A nanobody against a Tsukamurella DUF5994 family protein

This site on a DUF5994 family protein from Tsukamurella posed a problem of mixed chemistry. Its strands and loops placed hydrophobic side chains among hydroxyls, amides and acids, so a binder had to cover greasy surface while satisfying the polar groups it buried.

Target sequence: MPTPRKSPEALRRLLERPHARPGRAVPGRVLLPRHRTRARMVDGVWWPRSRDLKAELPSVLPALGVRLQTLTLIQFCTADWTTRAAVLNRPESVPIELALMNTEGLISFSGPDVTVVYGLIAPDANLHQAEQLVARLLDVP

Starting nanobody: QVQLVESGGGLVQPGRSLRLSCAASGYTISKYDAAWYRQAPGKQRELVASIFSNGLKDYADSVKGRFTISRDNGKNTVYLQMNSLKPEDTAVYYCNVGNRRYWGQGTQVTVSS

Structure prediction before any mutation:
Amino acid sequence: MPTPRKSPEALRRLLERPHARPGRAVPGRVLLPRHRTRARMVDGVWWPRSRDLKAELPSVLPALGVRLQTLTLIQFCTADWTTRAAVLNRPESVPIELALMNTEGLISFSGPDVTVVYGLIAPDANLHQAEQLVARLLDVP
Amino acid sequence: QVQLVESGGGLVQPGRSLRLSCAASGYTISKYDAAWYRQAPGKQRELVASIFSNGLKDYADSVKGRFTISRDNGKNTVYLQMNSLKPEDTAVYYCNVGNRRYWGQGTQVTVSS
Repeated sequence: MPTPRKSPEALRRLLERPHARPGRAVPGRVLLPRHRTRARMVDGVWWPRSRDLKAELPSVLPALGVRLQTLTLIQFCTADWTTRAAVLNRPESVPIELALMNTEGLISFSGPDVTVVYGLIAPDANLHQAEQLVARLLDVP
Repeated sequence: QVQLVESGGGLVQPGRSLRLSCAASGYTISKYDAAWYRQAPGKQRELVASIFSNGLKDYADSVKGRFTISRDNGKNTVYLQMNSLKPEDTAVYYCNVGNRRYWGQGTQVTVSS
């Protein structure tokens, strides 16, 4: 059985990542579990740097690429994000439909055959709040 | 060809229960997301409950604690158990699979004294 990573250390490493270069996306603050648990399961936890989903989307795409080859739908709660578009268009990609879901603090990303659900840490959360949410959502001590 | 058949709607008194079923063919429900939407006359269709492929569930605030979405992989069927029904739950209920791609024909639920 693999030993799970401690969430405080993994989270600190995400916080220390360098800022993006101009015109290039930097992978966002996303923590993926080593294995799933029996508790309420999300596929990962995302700590975006702002509440602008359109602006933050490029930063989460690398983590999503592990599970999704084509992103076609994002479902989110309006309490979490300021974005109010029905569709996002990206160069050389199919349009991404935006739709609502009801649970705050969750976001789903779907392709034709796969859906990935992440828990959200609010952009302005402090480290203690982030550690508590990671522990709860990923069932990490 | 994907087909979804809803059943279980009807006329019931407030406080009673109904169980909606959505049987799928041509599509493996256990691998994908499913949801129930509802639409009252003159209103936009609204999400009632979702069950994601990983088993996570999402509910509208108006139905939390009263409605339960589930699925039976052996029967390739999604359910909506609706308890403590209220007149404001009156609507046509639609099964959805494939993240808004495939829809059933709808089943009427009417809650009236």

Every structure and binding outcome here came from computation rather than experiment. Numbering runs sequentially along each chain, not by an antibody scheme. All mutations were in the binder, and each mutant was compared with the parent sequence, the best design at that point.

1. Asp33Asn changed a CDR1 residue that hydrogen-bonded to and lay against target Thr115. With it in place, predicted affinity was much higher. Asn33 hydrogen-bonded to target Gln75 and Ser108, and binder Leu47 gained contact with target Met101. A neutral amide, which both donates and accepts hydrogen bonds, probably suited this uncharged polar patch better than a carboxylate. The mutation was carried forward.

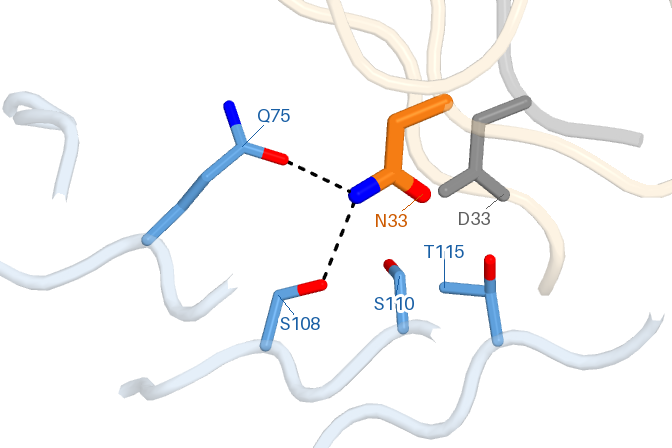
Asp33Asn near target Gln75, Ser108, Ser110 and Thr115, with the old side chain gray, the new one orange and target residues blue. In every panel, a dashed line is a polar contact in that particular model; some don't hold up in repeat predictions, and the text doesn't count them.

2. Phe52Pro/Asp58Thr altered CDR2, where Phe52 rested on target Met101, Ser108 and Val117, and Asp58 hydrogen-bonded to target Asn102 and Thr103. The pair greatly weakened predicted binding and was dropped. No reliable bound model emerged. Losing the aromatic ring, constraining the backbone or removing the carboxylate could each have been responsible.

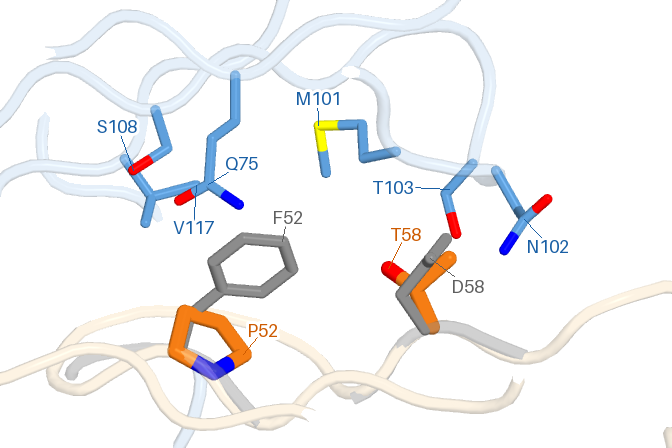
Phe52Pro/Asp58Thr, laid onto the parent pose, near target Met101, Asn102, Thr103, Ser108 and Val117.

3. Ser53Leu replaced a CDR2 serine that hydrogen-bonded to the backbone of target Thr115. In this binder, it reduced predicted binding and was set aside. Leu53 lay against target Val114 and Thr115, while binder Asn33 exchanged target Ser108 for Thr115. In this background, the added packing apparently did not repay the lost hydrogen bond.

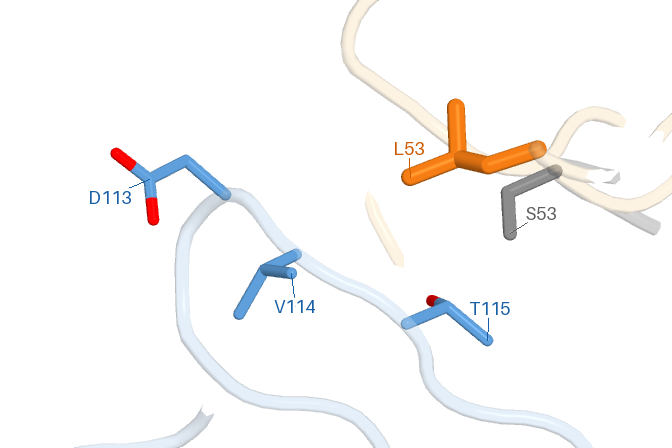
Ser53Leu near target Asp113, Val114 and Thr115.

4. Leu56Phe enlarged a CDR2 residue nestled against target Arg40, Val42, Leu106 and Val117. The mutant was predicted to bind far worse and was discarded. Phe56 kept only the Leu106 contact, and binder Asn54 lost its hydrogen bonds to the target backbone at Arg40 and Met41. A rigid, flat ring probably fitted here less well than branched leucine.

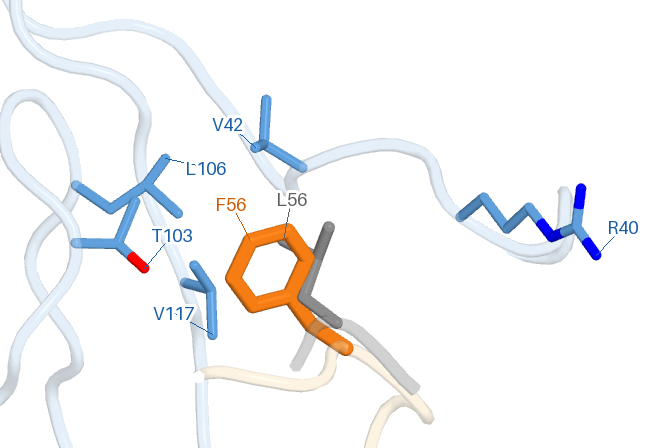
Leu56Phe near target Arg40, Val42, Leu106 and Val117.

5. Tyr32Arg replaced a CDR1 tyrosine that hydrogen-bonded to the backbone of target Pro112 and leaned on Asp113. The computed verdict was improvement. Arg32 formed a salt bridge with target Asp113, so charge complementarity was a plausible cause, although binder Asn33 also switched from target Gln75 and Ser108 to Thr115. This mutant became the parent sequence.

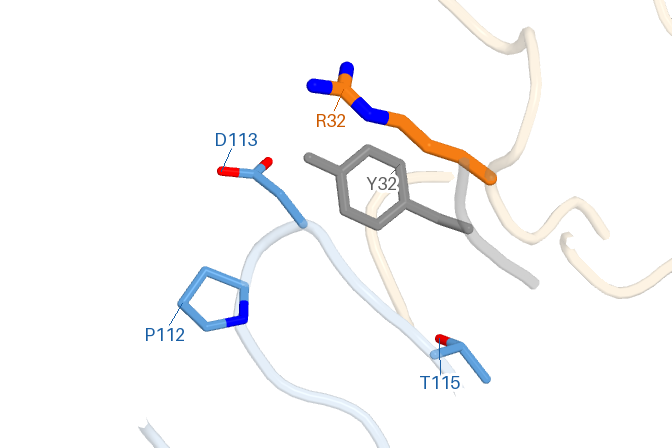
Tyr32Arg near target Pro112, Asp113 and Thr115.

6. Gly98Tyr added a ring at a CDR3 position with no consistent target contact. Once it was introduced, predicted affinity was lower, and the parent sequence stood. Tyr98 covered target Leu73, Gln75 and Ala99, but the binder shifted. Its Asn54 lost a hydrogen bond to target Asp43, and its Leu56 left target Arg40 and Val42. These CDR2 losses may have outweighed the new packing.

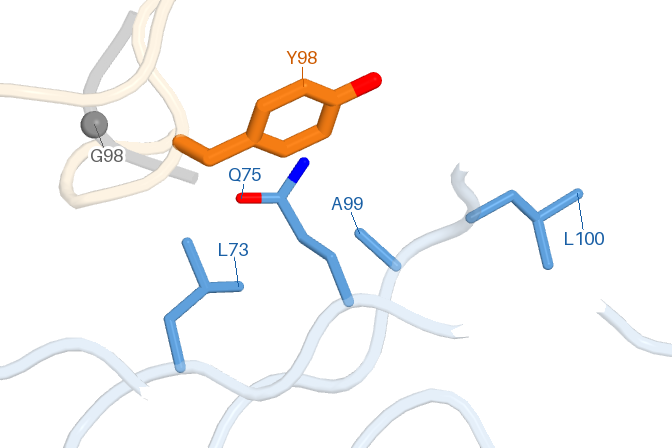
Gly98Tyr near target Leu73, Gln75, Ala99 and Leu100, with the old binder laid onto the new pose.

7. Leu56Tyr/Tyr59Phe changed the leucine touching target Arg40, Val42 and Val117, and a tyrosine that only grazed target Asn102 and Thr103. The pair sharply weakened modelled binding and was not kept. Tyr56 contacted target Arg40, Met41, Val42 and Leu106 but not Val117, while Phe59 stayed peripheral. As in mutant 4, a ring at position 56 was suspect, though its effect was not isolated here.

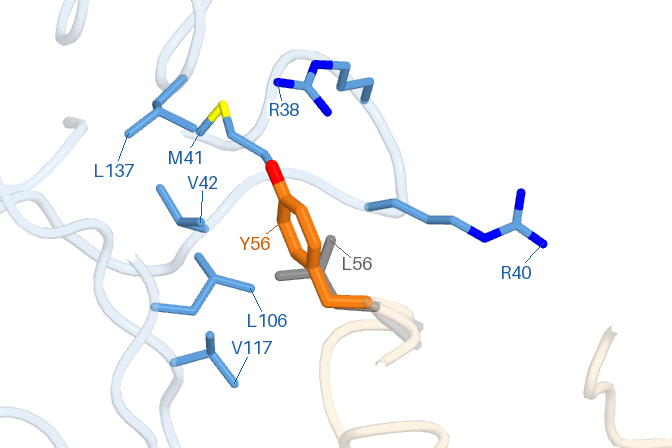
Leu56Tyr near target Arg40, Met41, Val42, Leu106 and Val117.

8. Ser53Leu/Gly98Tyr combined two earlier mutations, replacing the serine bonded to the backbone of target Thr115 and the glycine that lacked a regular partner. Together they boosted predicted binding, and both were carried forward. In a shifted pose, Leu53 packed against target Asp113 and Val114, Tyr98 covered target Leu73, Gln75 and Ala99, and binder Asn33 added hydrogen bonds to target Gln75 and Ser110. Each mutation had been unfavorable singly, although Ser53Leu was tried before Arg32 was present. Leu53 may have supported the pose that Tyr98 induced.

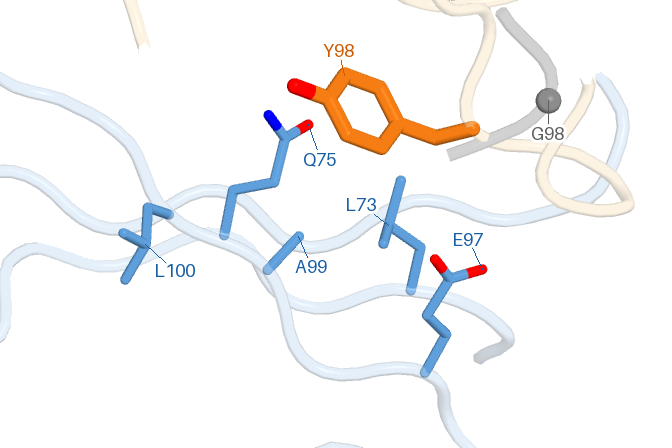
Gly98Tyr near target Leu73, Gln75, Glu97, Ala99 and Leu100, with the old binder laid onto the new pose.

9. Asn33Tyr replaced the amide that now hydrogen-bonded to target Gln75, Ser110 and Thr115. It made the nanobody a far worse predicted binder and was dropped. The complex could not be modelled with confidence, probably because tyrosine was too bulky to reproduce this compact polar network.

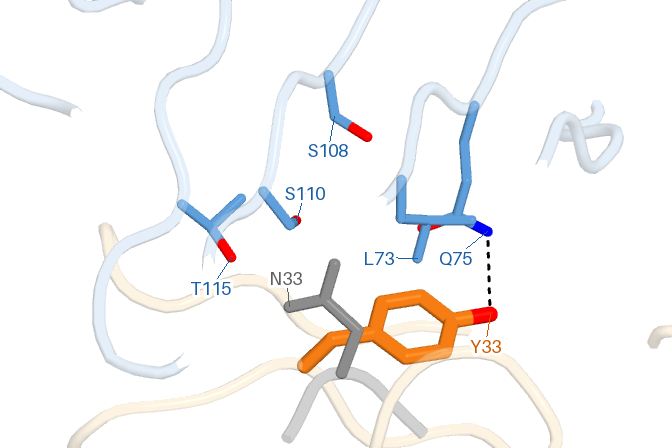
Asn33Tyr near target Leu73, Gln75, Ser108, Ser110 and Thr115.

10. Ser50Phe enlarged a CDR2 serine that only brushed target Gln75. The computed verdict was severe impairment, and serine stayed. No dependable pose was found. Despite its slight contact, the serine probably occupied a space too tight for a phenyl ring.

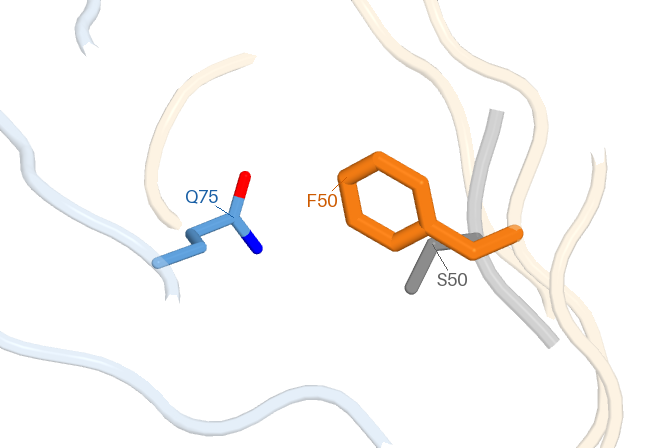
Ser50Phe near target Gln75.

11. Arg32Lys exchanged an arginine that, in the current pose, no longer had a stable target partner. With lysine in place, predicted affinity was essentially unchanged, and arginine was retained. Lys32 merely skimmed target Pro112. The earlier salt bridge had apparently ceased to matter, though both residues preserved the positive charge.

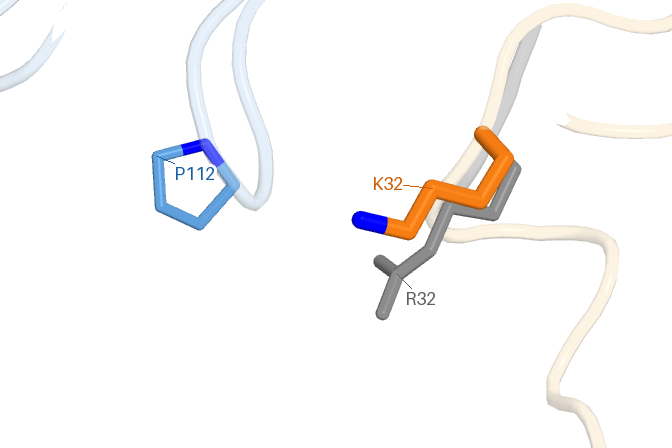
Arg32Lys near target Pro112.

12. Asn54Ser shortened a CDR2 residue that hydrogen-bonded to the backbone of target Met41. It greatly weakened predicted binding and was discarded. Ser54 made only glancing contact with target Val117, suggesting that the bond needed the reach and geometry of the amide.

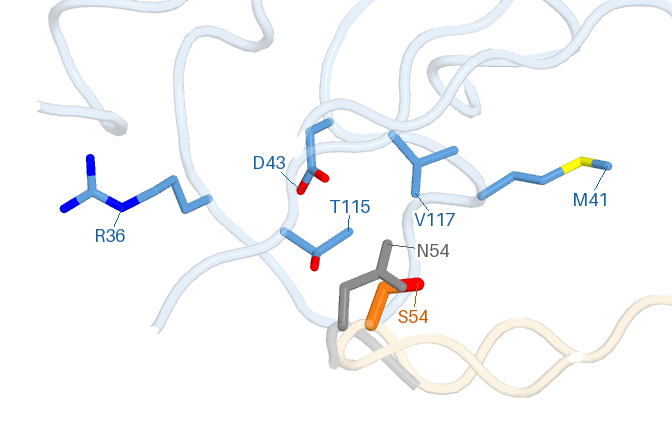
Asn54Ser near target Met41, Asp43, Thr115 and Val117.

13. Lys57Leu removed a CDR2 charge that had no persistent contact with the target. In this binder, it did not appreciably alter predicted binding and was not adopted. Leu57 found no partner either, so the position probably lay outside the interface.

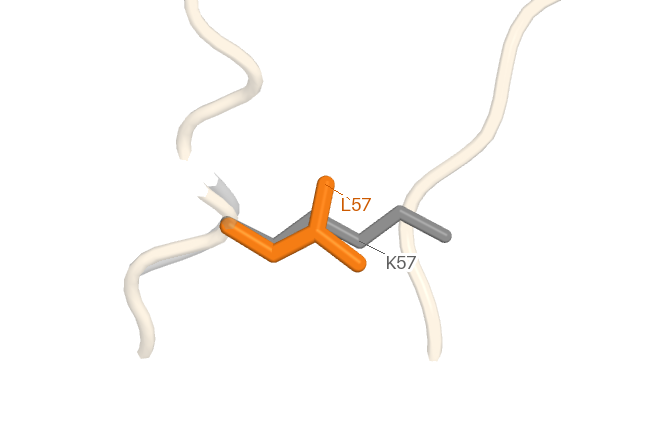
Lys57Leu, with no target residue close enough to be drawn.

14. Arg100Leu changed a CDR3 arginine that had initially formed a salt bridge with target Glu97 but now lacked a steady contact. The mutant was predicted to bind about as well, and the parent sequence stood. The new leucine also stayed clear of the target. Binder Asn99 gained hydrogen bonds to target Thr72 and Glu97 while binder Leu47 lost one to target Asn102, changes that may have offset each other.

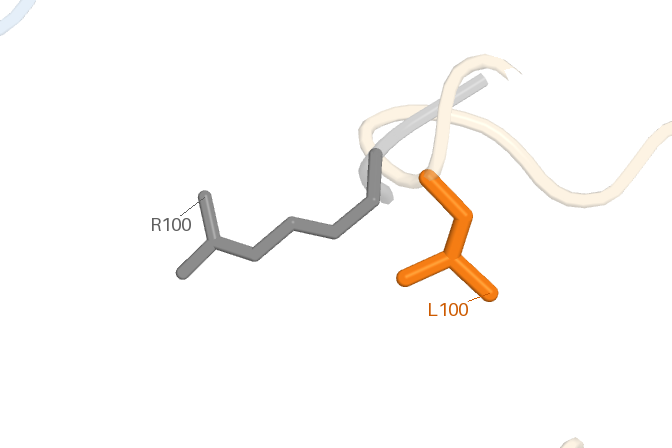
Arg100Leu, with no target residue close enough to be drawn.

15. Asn54Val/Tyr59Thr replaced the asparagine bonded to the backbone of target Met41 and a tyrosine in faint contact with target Asn102. The predicted result was severe impairment, and neither mutation was kept. No credible complex was obtained. Valine has no side-chain hydrogen-bonding group, which fitted the lesson of mutant 12, but Tyr59Thr may also have contributed.

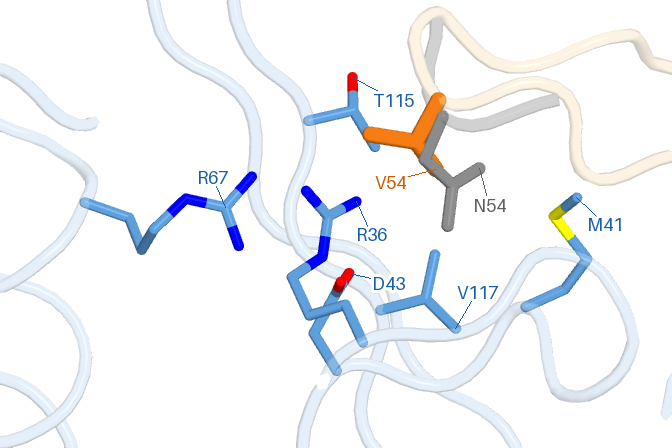
Asn54Val, laid onto the parent pose, near target Met41, Asp43, Thr115 and Val117.

16. Lys57Leu/Arg101Gly removed two positive charges, in CDR2 and CDR3, neither consistently engaged with the target. With both in the sequence, predicted affinity was about the same, and they were not adopted. Neither new residue made a lasting contact, which probably explained the tolerance. Small gains elsewhere, including binder Leu56 against target Leu106, brought no clear benefit.

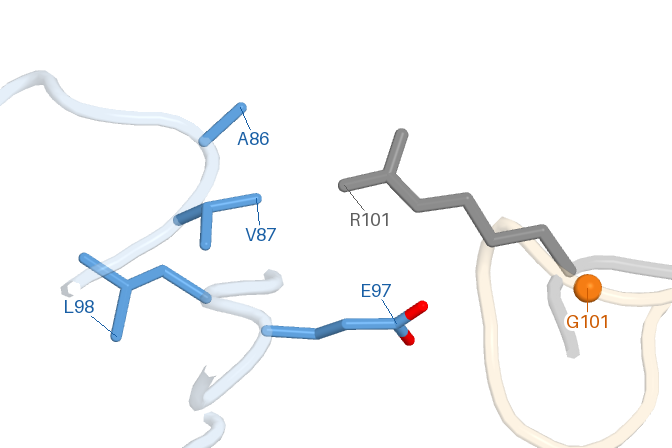
Arg101Gly with target Ala86, Val87, Glu97 and Leu98.

17. Asn33Asp restored the original acid in place of the amide bonded to target Gln75, Ser110 and Thr115. It greatly weakened predicted binding and was dropped. Asp33 kept only Thr115, the pose moved, and binder Leu47 lost target Leu100 and Asn102. Mirroring mutant 1, this suggested that the patch required a neutral group able to donate hydrogen bonds.

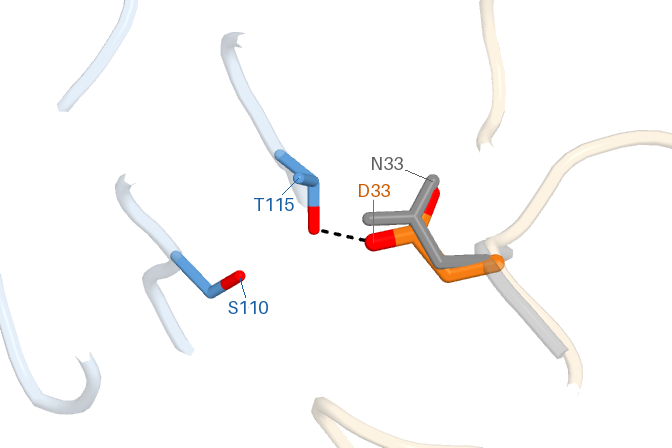
Asn33Asp near target Ser110 and Thr115, with the old binder laid onto the new pose.

The best design was mutant 8, carrying Tyr32Arg/Asp33Asn/Ser53Leu/Gly98Tyr. It had a confidently modelled interface and was predicted to bind far better than the starting nanobody.

Final sequence: QVQLVESGGGLVQPGRSLRLSCAASGYTISKRNAAWYRQAPGKQRELVASIFLNGLKDYADSVKGRFTISRDNGKNTVYLQMNSLKPEDTAVYYCNVYNRRYWGQGTQVTVSS

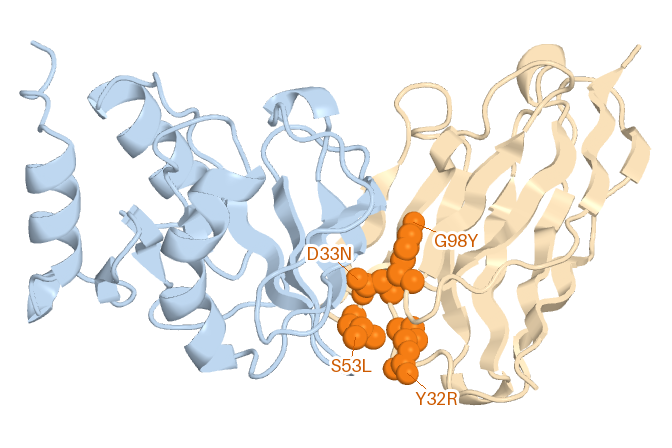
The final complex, with the target pale blue, the binder pale orange and side chains that differ from the start as orange spheres.

For this target, the predictions favored asparagine at binder position 33, facing target Gln75, Ser110 and Thr115, and another at 54, reaching the backbone of target Met41. Around these they favored Leu56 against target Met41 and Val117, and Leu53 together with Tyr98, covering target Val114 and Leu73 respectively. Binder Phe52, Asp58 and framework Leu47 completed the interface around target Met101 and Asn102, although none was tested alone. Positions 57, 100 and 101 of the binder tolerated loss of charge, and position 32 accepted arginine or lysine. The predictions disfavored an acid at 33, aromatic rings at 33, 50 or 56, loss of the amide at 54, and introducing Leu53 or Tyr98 without the other.